Target, small ribosomal subunit protein bS20 from Chloroflexota (possibly one domain of it): MPSLKSNRSQSNKYNVNLSIKTAIKSSITRLRNSVSAKDSAEETEKLLREASKVLDRAAKKNVIHKNNASRKKSRLQQLVNKSK

Starting antibody Fv: VH: QVQLQESGAELVRPGASVKLSCKASGYTFTSYLMNWVKQRPGQGLEWIGNIFPKDGDTNYNQKFKDKATLTVDKSSNTAYIQLSSPTSEDSAVYYCTRGGGGDGYWGQGTTLTVSA VL: DIQLTQSPALMSASPGEKVTMTCSASSSVQDVYWYQQKPRSSPKPWIYLTSSLVSGVPARFSGSGSGTSYSLTISSMEAEDAATYYCQQKYGGIVTFGGGTKLELK

Structure prediction before any mutation:
Amino acid sequence: MPSLKSNRSQSNKYNVNLSIKTAIKSSITRLRNSVSAKDSAEETEKLLREASKVLDRAAKKNVIHKNNASRKKSRLQQLVNKSK
Amino acid sequence: QVQLQESGAELVRPGASVKLSCKASGYTFTSYLMNWVKQRPGQGLEWIGNIFPKDGDTNYNQKFKDKATLTVDKSSNTAYIQLSSPTSEDSAVYYCTRGGGGDGYWGQGTTLTVSA
Amino acid sequence: DIQLTQSPALMSASPGEKVTMTCSASSSVQDVYWYQQKPRSSPKPWIYLTSSLVSGVPARFSGSGSGTSYSLTISSMEAEDAATYYCQQKYGGIVTFGGGTKLELK
Repeated sequence: MPSLKSNRSQSNKYNVNLSIKTAIKSSITRLRNSVSAKDSAEETEKLLREASKVLDRAAKKNVIHKNNASRKKSRLQQLVNKSK
Repeated sequence: QVQLQESGAELVRPGASVKLSCKASGYTFTSYLMNWVKQRPGQGLEWIGNIFPKDGDTNYNQKFKDKATLTVDKSSNTAYIQLSSPTSEDSAVYYCTRGGGGDGYWGQGTTLTVSA
Repeated sequence: DIQLTQSPALMSASPGEKVTMTCSASSSVQDVYWYQQKPRSSPKPWIYLTSSLVSGVPARFSGSGSGTSYSLTISSMEAEDAATYYCQQKYGGIVTFGGGTKLELK
């Protein structure tokens, strides 16, 4: 039976990972909504940079694989390019 | 520098169709949505609709769907709002605005007065 | 359609007081935008993407929120901050404004 200390450490890691995954999902949704709204290329490019930062940070913290982060950044860049 | 220059104040009689203009400069006109916003004296802001100048695609507030027609002239970088059958309820300041990236821009507004 | 309700409709604050006003959405939105308007002037963009200050906006202003609940905060009221503040959201090409909060200097 794991110790109370071990259970708390596992819970904290799960919560941190969920927070990072939630930030990834939120940043991508913000960008997609900006593209569909068609109201500013400047706002869309800021959101692309923010999503890229979140993905890179998640890869550095090993929440996602670096290849996953690179794939998502490429797909998001294509989405922005097509909206131009 | 981005500028949105709106047409001058208008005084019209009820029923006389009116068209207000917003000339844009300092940016690529076709790349950004142009919004129109109504504000009656002492009242809040009402979104009328927007138009994407690249393809003329529009979105309207349902309240204004039968009142306002949004168009653009890409050759002159000008957006227009036409108000059909104006009544005293249409007396307001009309703003054109290009929202975006923390550097959104608003025209100075055009005052429309509808009176007998 | 999404409705935005701003509270309070009218408030006052003395210089140096912390001011908080709210913008509630009828359903979840991604971001809220804030505008400052003074009499006889067009609205000025103030806060975009919920928490980003427009260039030139004093650092005493901040924005926060998520889902259906958003706020604008002034950490220390200044006389020049007296104005009407509007929140706004956009989704699917549709834009909605809140009814405004008038902030007066006490």

The starting design sits over a target loop carrying Lys38, Asp39 and Ser40, and reaches helical residues on either side, including Arg30 and Glu43. Binder residues are prefixed H: (heavy chain) or L: (light chain) and numbered sequentially along each chain, not by an antibody scheme. Unprefixed residues belong to the target. All structures and binding effects described here are computed, not measured.

The first design is H:Y32K + L:L49H. H:Tyr32, in CDR-H1, rests against Ser40, and L:Leu49, in CDR-L2, lies along Glu43, Lys46 and Leu47. The pair is predicted to weaken binding greatly, and the starting design remains the running best. The complex cannot be modelled with confidence. Replacing both packing side chains with more polar ones may be the cause, but their effects cannot be separated.

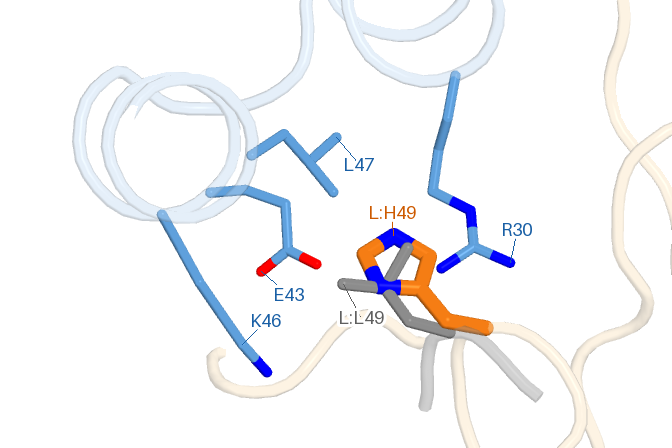
L:L49H near target Arg30, Glu43, Lys46 and Leu47, with the old side chain gray, the new one orange and target residues blue. Each close-up shows one of several predicted models, with close polar atoms joined by dashes; the description keeps to bonds found in a majority of the models.

L:K90M replaces a CDR-L3 lysine that forms salt bridges with Asp39 and Glu43. This design ranks far lower and has no reliable binding pose. Methionine is similar in length but neutral, which suggests that these acidic residues need a positive partner.

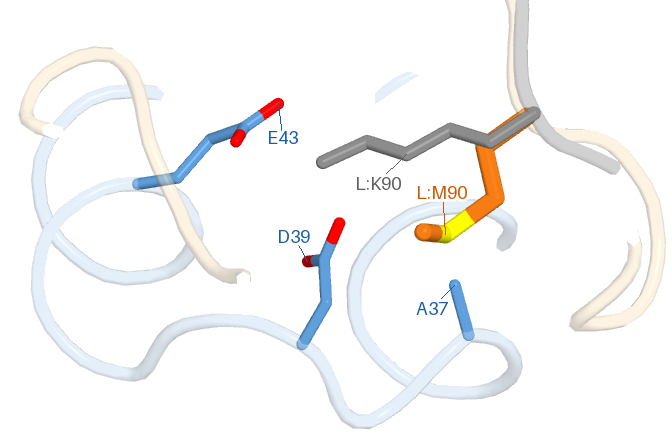
L:K90M, laid onto the earlier pose, near Ala37, Asp39 and Glu43.

In H:F52D + H:R98I, the CDR-H2 ring of H:Phe52 originally packs against Lys38, while H:Arg98 in CDR-H3 pairs with Glu42. The combination is predicted to be tolerated, ranking about level, and is not carried forward. H:Asp52 forms a salt bridge with Lys38, and H:Ile98 has no persistent target contact. The new charge pair may offset the lost one, or neither may matter much.

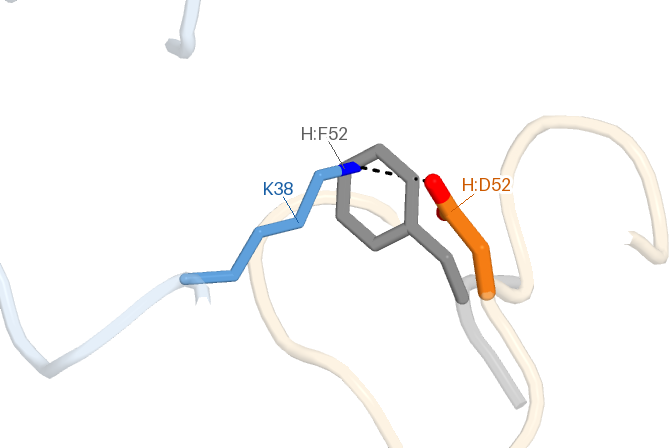
H:F52D beside Lys38, with the old binder laid onto the new pose.

H:L33Q + L:D31H alters H:Leu33 in CDR-H1, which leans on Lys38, and L:Asp31 in CDR-L1, which forms a salt bridge with Arg30. The design comes out behind in the prediction, and its placement on the target is uncertain. Losing either the nonpolar contact or the negative charge facing Arg30 could account for this.

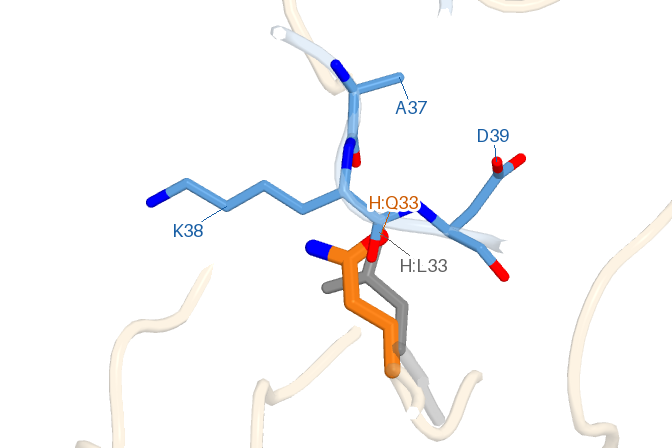
H:L33Q, laid onto the earlier pose, near Ala37, Lys38 and Asp39.

H:G101D adds a side chain to a CDR-H3 glycine that only grazes Ser40, Glu42 and Glu43. It is predicted to be damaging, and no dependable pose emerges. A carboxylate so near the target's glutamates is probably repelled.

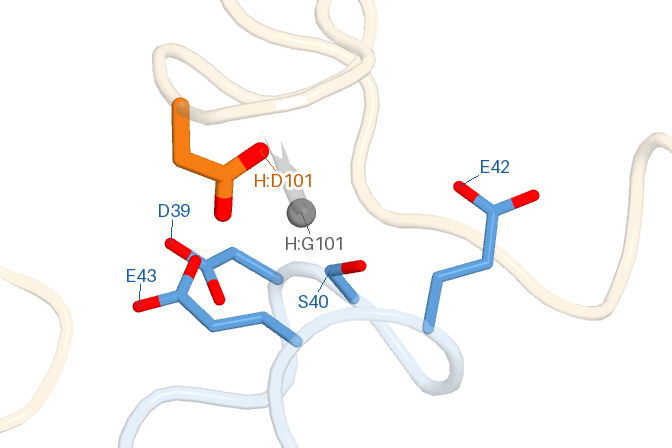
H:G101D, laid onto the earlier pose, near Asp39, Ser40, Glu42 and Glu43.

L:K90R returns to the lysine that bridges Asp39 and Glu43. It is predicted to strengthen binding greatly and becomes the running best. L:Arg90 keeps the salt bridge with Asp39, gives up the one with Glu43 and packs against Ala37. Arginine retains the charge that methionine lacks, and its longer reach and flat guanidinium group plausibly fit this part of the target better than lysine's amine.

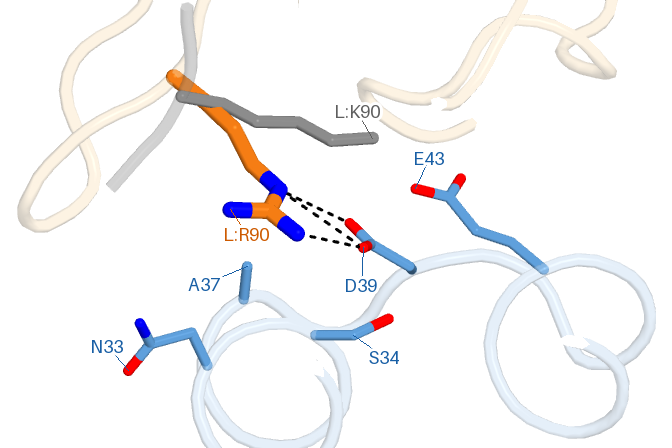
L:K90R near Asn33, Ser34, Ala37, Asp39 and Glu43.

On this new background, L:Y33T replaces a CDR-L1 tyrosine that hydrogen-bonds to Glu43 and packs against it. The design falls far behind in the prediction, with no trustworthy pose. Threonine also has a hydroxyl, but is probably too short to reach Glu43 or fill the space left by the ring.

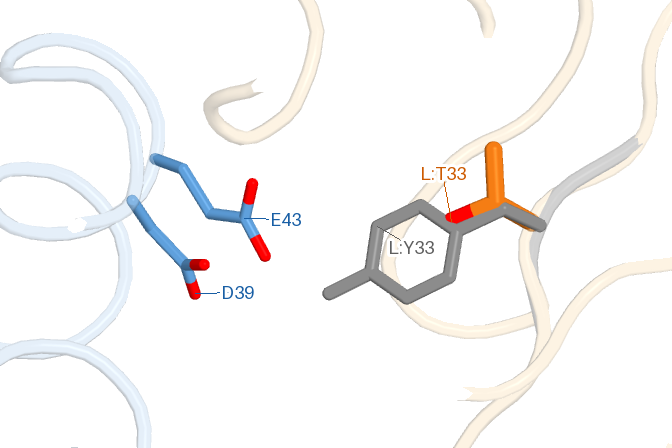
L:Y33T, laid onto the earlier pose, near Asp39 and Glu43.

L:Q30R + L:Y33F changes the same tyrosine together with L:Gln30, also in CDR-L1, which packs against Arg30 and hydrogen-bonds to its backbone and to Asn33. The pair is predicted to be highly damaging, and the binding geometry is unresolved. Phenylalanine lacks the hydroxyl that bonds to Glu43, and the new arginine would bring positive charge close to Arg30. Either could be responsible.

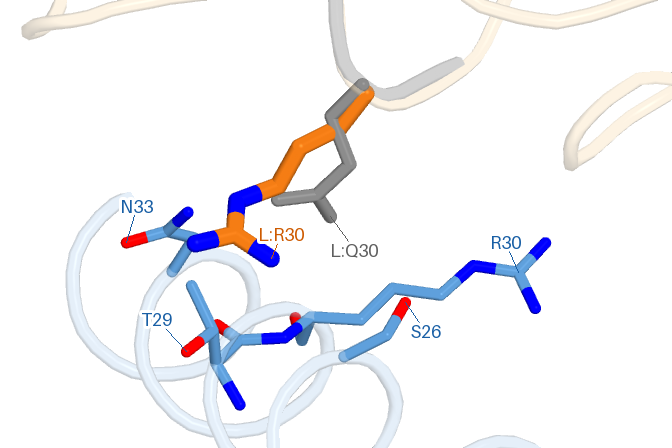
L:Q30R, laid onto the earlier pose, near Ser26, Thr29, Arg30 and Asn33.

H:F52Y + L:G92N modifies the ring lying against Lys38 and a CDR-L3 glycine with no lasting target contact. This design ranks higher, and both substitutions enter the running best. H:Tyr52 still packs against Lys38, while L:Asn92 just brushes Ser36. Such small contact changes do not explain the gain, and neither substitution can be credited alone.

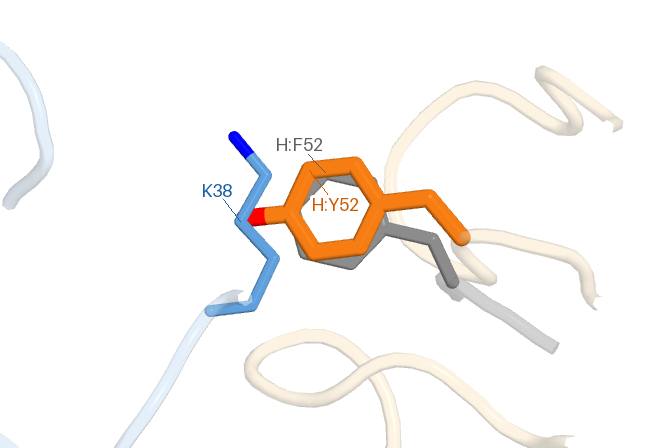
H:F52Y beside Lys38.

L:V95P affects a CDR-L3 valine that has no regular contact with the target. It is predicted to weaken binding sharply. The proline also stays clear of the target, but the interface rearranges: L:Arg90 loses Ala37 and Asp39, and L:Gln30 loses a hydrogen bond to Ser26. New contacts from L:Gln30 and L:Tyr91 to Asn33, and from the H:Gly101 backbone to Glu43, do not compensate. Proline's constrained backbone probably reshapes the loop that presents L:Arg90.

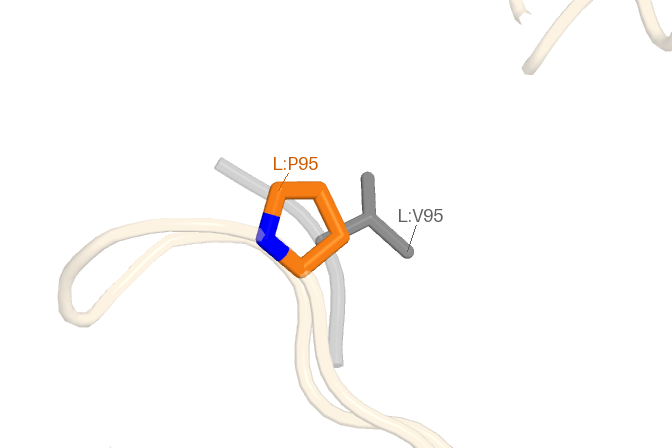
L:V95P, with the old binder laid onto the new pose and no target residue close enough to draw.

H:G101S revisits the CDR-H3 glycine, which now lightly touches Asp39 and Glu43. The substitution is predicted to be advantageous and joins the running best. H:Ser101 packs against Glu43. A small, neutral side chain seems to add contact here without the repulsion expected of aspartate.

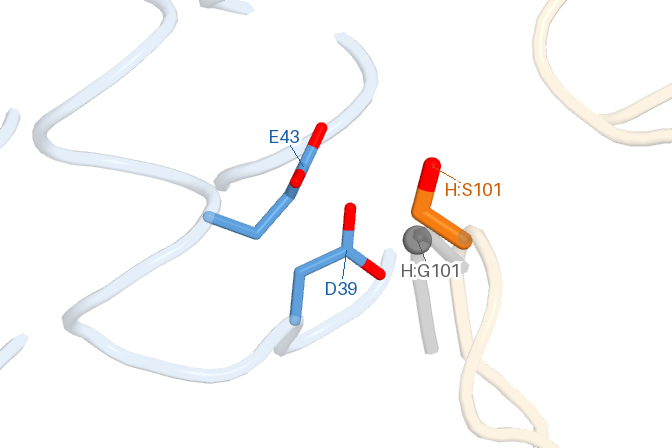
H:G101S near Asp39 and Glu43.

L:R90K restores the original lysine in place of the arginine that contacts Ala37 and Asp39. The design ranks far lower. L:Lys90 makes only marginal contact with Asp39, and both the salt bridge and the Ala37 packing disappear. Positive charge alone appears insufficient, so arginine's reach and shape probably matter too.

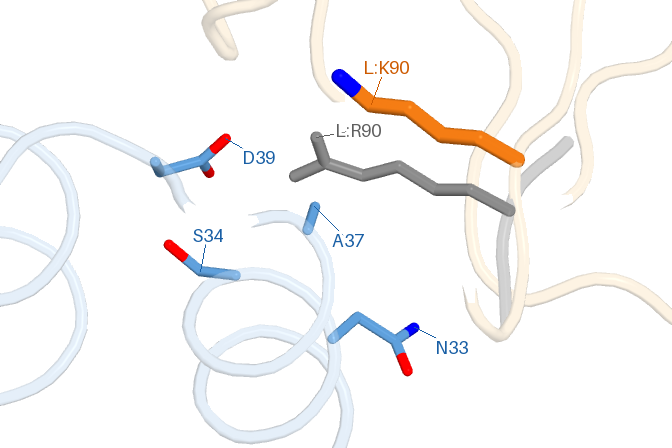
L:R90K near Asn33, Ser34, Ala37 and Asp39.

H:L33N + L:L49F replaces H:Leu33, now against Ala37 and Lys38, and L:Leu49, now against Arg30. It comes out behind in the prediction. H:Asn33 hydrogen-bonds to the Ala37 backbone and still packs on Lys38. L:Phe49 touches Arg30 and Leu47, and its backbone hydrogen-bonds to Arg30. However, H:Ser101 loses Glu43. That loss, or the cost of burying a polar amide, may outweigh the new contacts, though neither substitution is isolated.

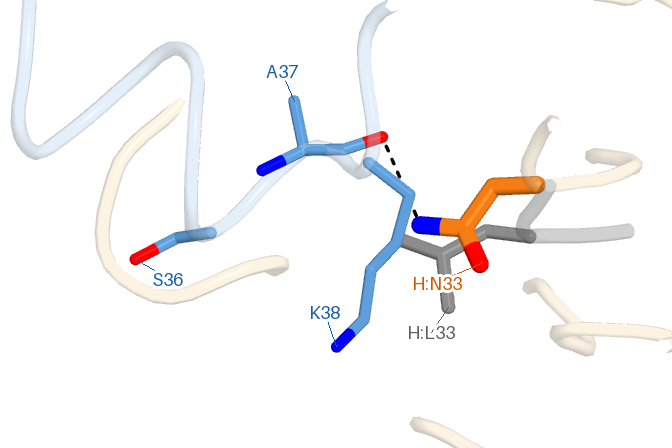
H:L33N near Ser36, Ala37 and Lys38.

L:Q30H acts on a glutamine that in the running best hydrogen-bonds to Ser26 and lies along Ser26, Thr29 and Arg30. It is predicted to be strongly damaging. Histidine preserves the Ser26 and Thr29 interactions but no longer packs against Arg30. Its stiffer ring may follow the helix surface less well than flexible glutamine.

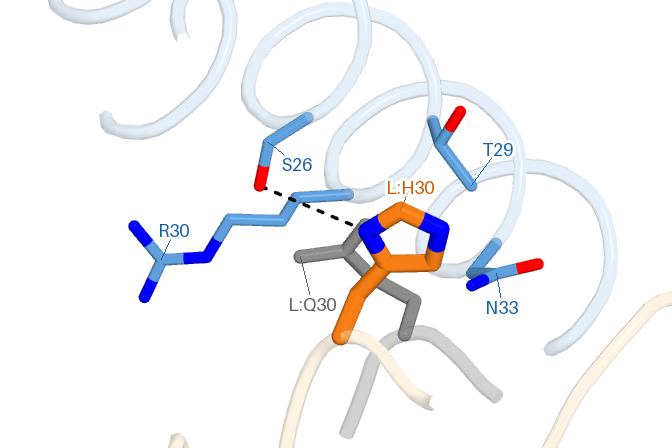
L:Q30H near Ser26, Thr29, Arg30 and Asn33.

H:G100L + L:L49P changes a CDR-H3 glycine that skims Asp39 and the leucine resting on Arg30. The pair ranks far lower. Neither new residue holds a target contact, and H:Ser101 loses Glu43, although L:Gln30 gains a backbone hydrogen bond with Arg30 and L:Tyr91 meets Thr29. Added bulk in CDR-H3 or a proline in CDR-L2 could each distort a binding loop.

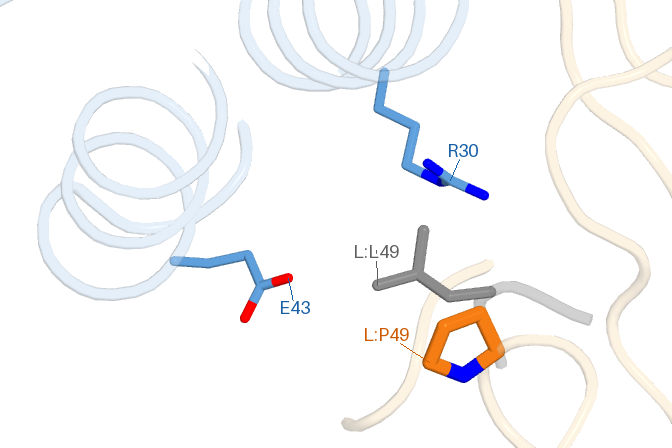
L:L49P near Arg30 and Glu43.

L:G93Y places a large ring on a CDR-L3 glycine that is only just in contact with Ser36. It is predicted to weaken binding. L:Tyr93 does pack against Ser36, so the contacts do not explain the result. The loop may depend on glycine's backbone freedom.

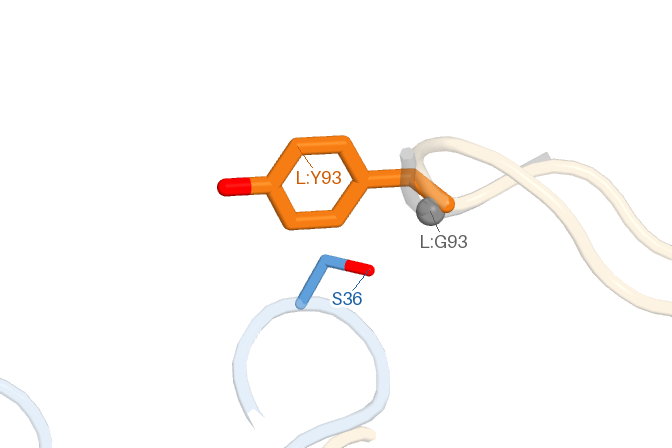
L:G93Y beside Ser36.

The best design overall is the starting Fv with H:F52Y + H:G101S + L:K90R + L:G92N. It ranks far higher than the start, and its interface is predicted with confidence.

Final sequence: VH: QVQLQESGAELVRPGASVKLSCKASGYTFTSYLMNWVKQRPGQGLEWIGNIYPKDGDTNYNQKFKDKATLTVDKSSNTAYIQLSSPTSEDSAVYYCTRGGSGDGYWGQGTTLTVSA VL: DIQLTQSPALMSASPGEKVTMTCSASSSVQDVYWYQQKPRSSPKPWIYLTSSLVSGVPARFSGSGSGTSYSLTISSMEAEDAATYYCQQRYNGIVTFGGGTKLELK

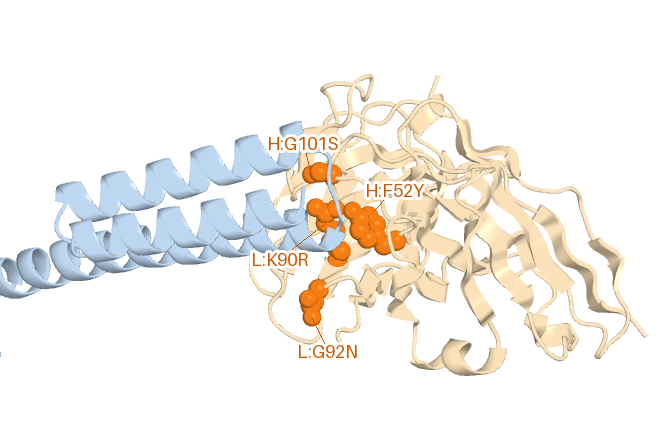
The whole final complex, with the target pale blue, the binder pale orange and side chains that differ from the start as orange spheres.

Against this target, the predictions most clearly favor arginine at L:90, pairing with Asp39 and packing against Ala37. On the preceding helix they favor a flexible, neutral glutamine at L:30 along Ser26, Thr29 and Arg30. Beside Glu43 they favor a small, uncharged serine at H:101. Tyrosine at L:33 is also worth keeping, although it is not among the final pose's main contacts.

The rest of the modelled interface uses L:Asp31 as a charge partner for Arg30, L:Leu49 against the same arginine, H:Leu33 on Ala37 and Lys38, H:Tyr52 on Lys38 and H:Tyr32 on Ser40. An acid at L:31 and leucines or aromatic rings at the others are reasonable defaults, but these positions, like L:92, are varied only in pairs, so their individual needs are less certain.

The predictions disfavor lysine or methionine at L:90, histidine at L:30, threonine at L:33 and negative charge at H:101. They also disfavor proline at L:95 and a bulky ring at L:93, which suggests preserving the shape of CDR-L3. An added contact is a poor guide on its own, particularly when it comes at the expense of the contacts with Asp39, Arg30 or Glu43.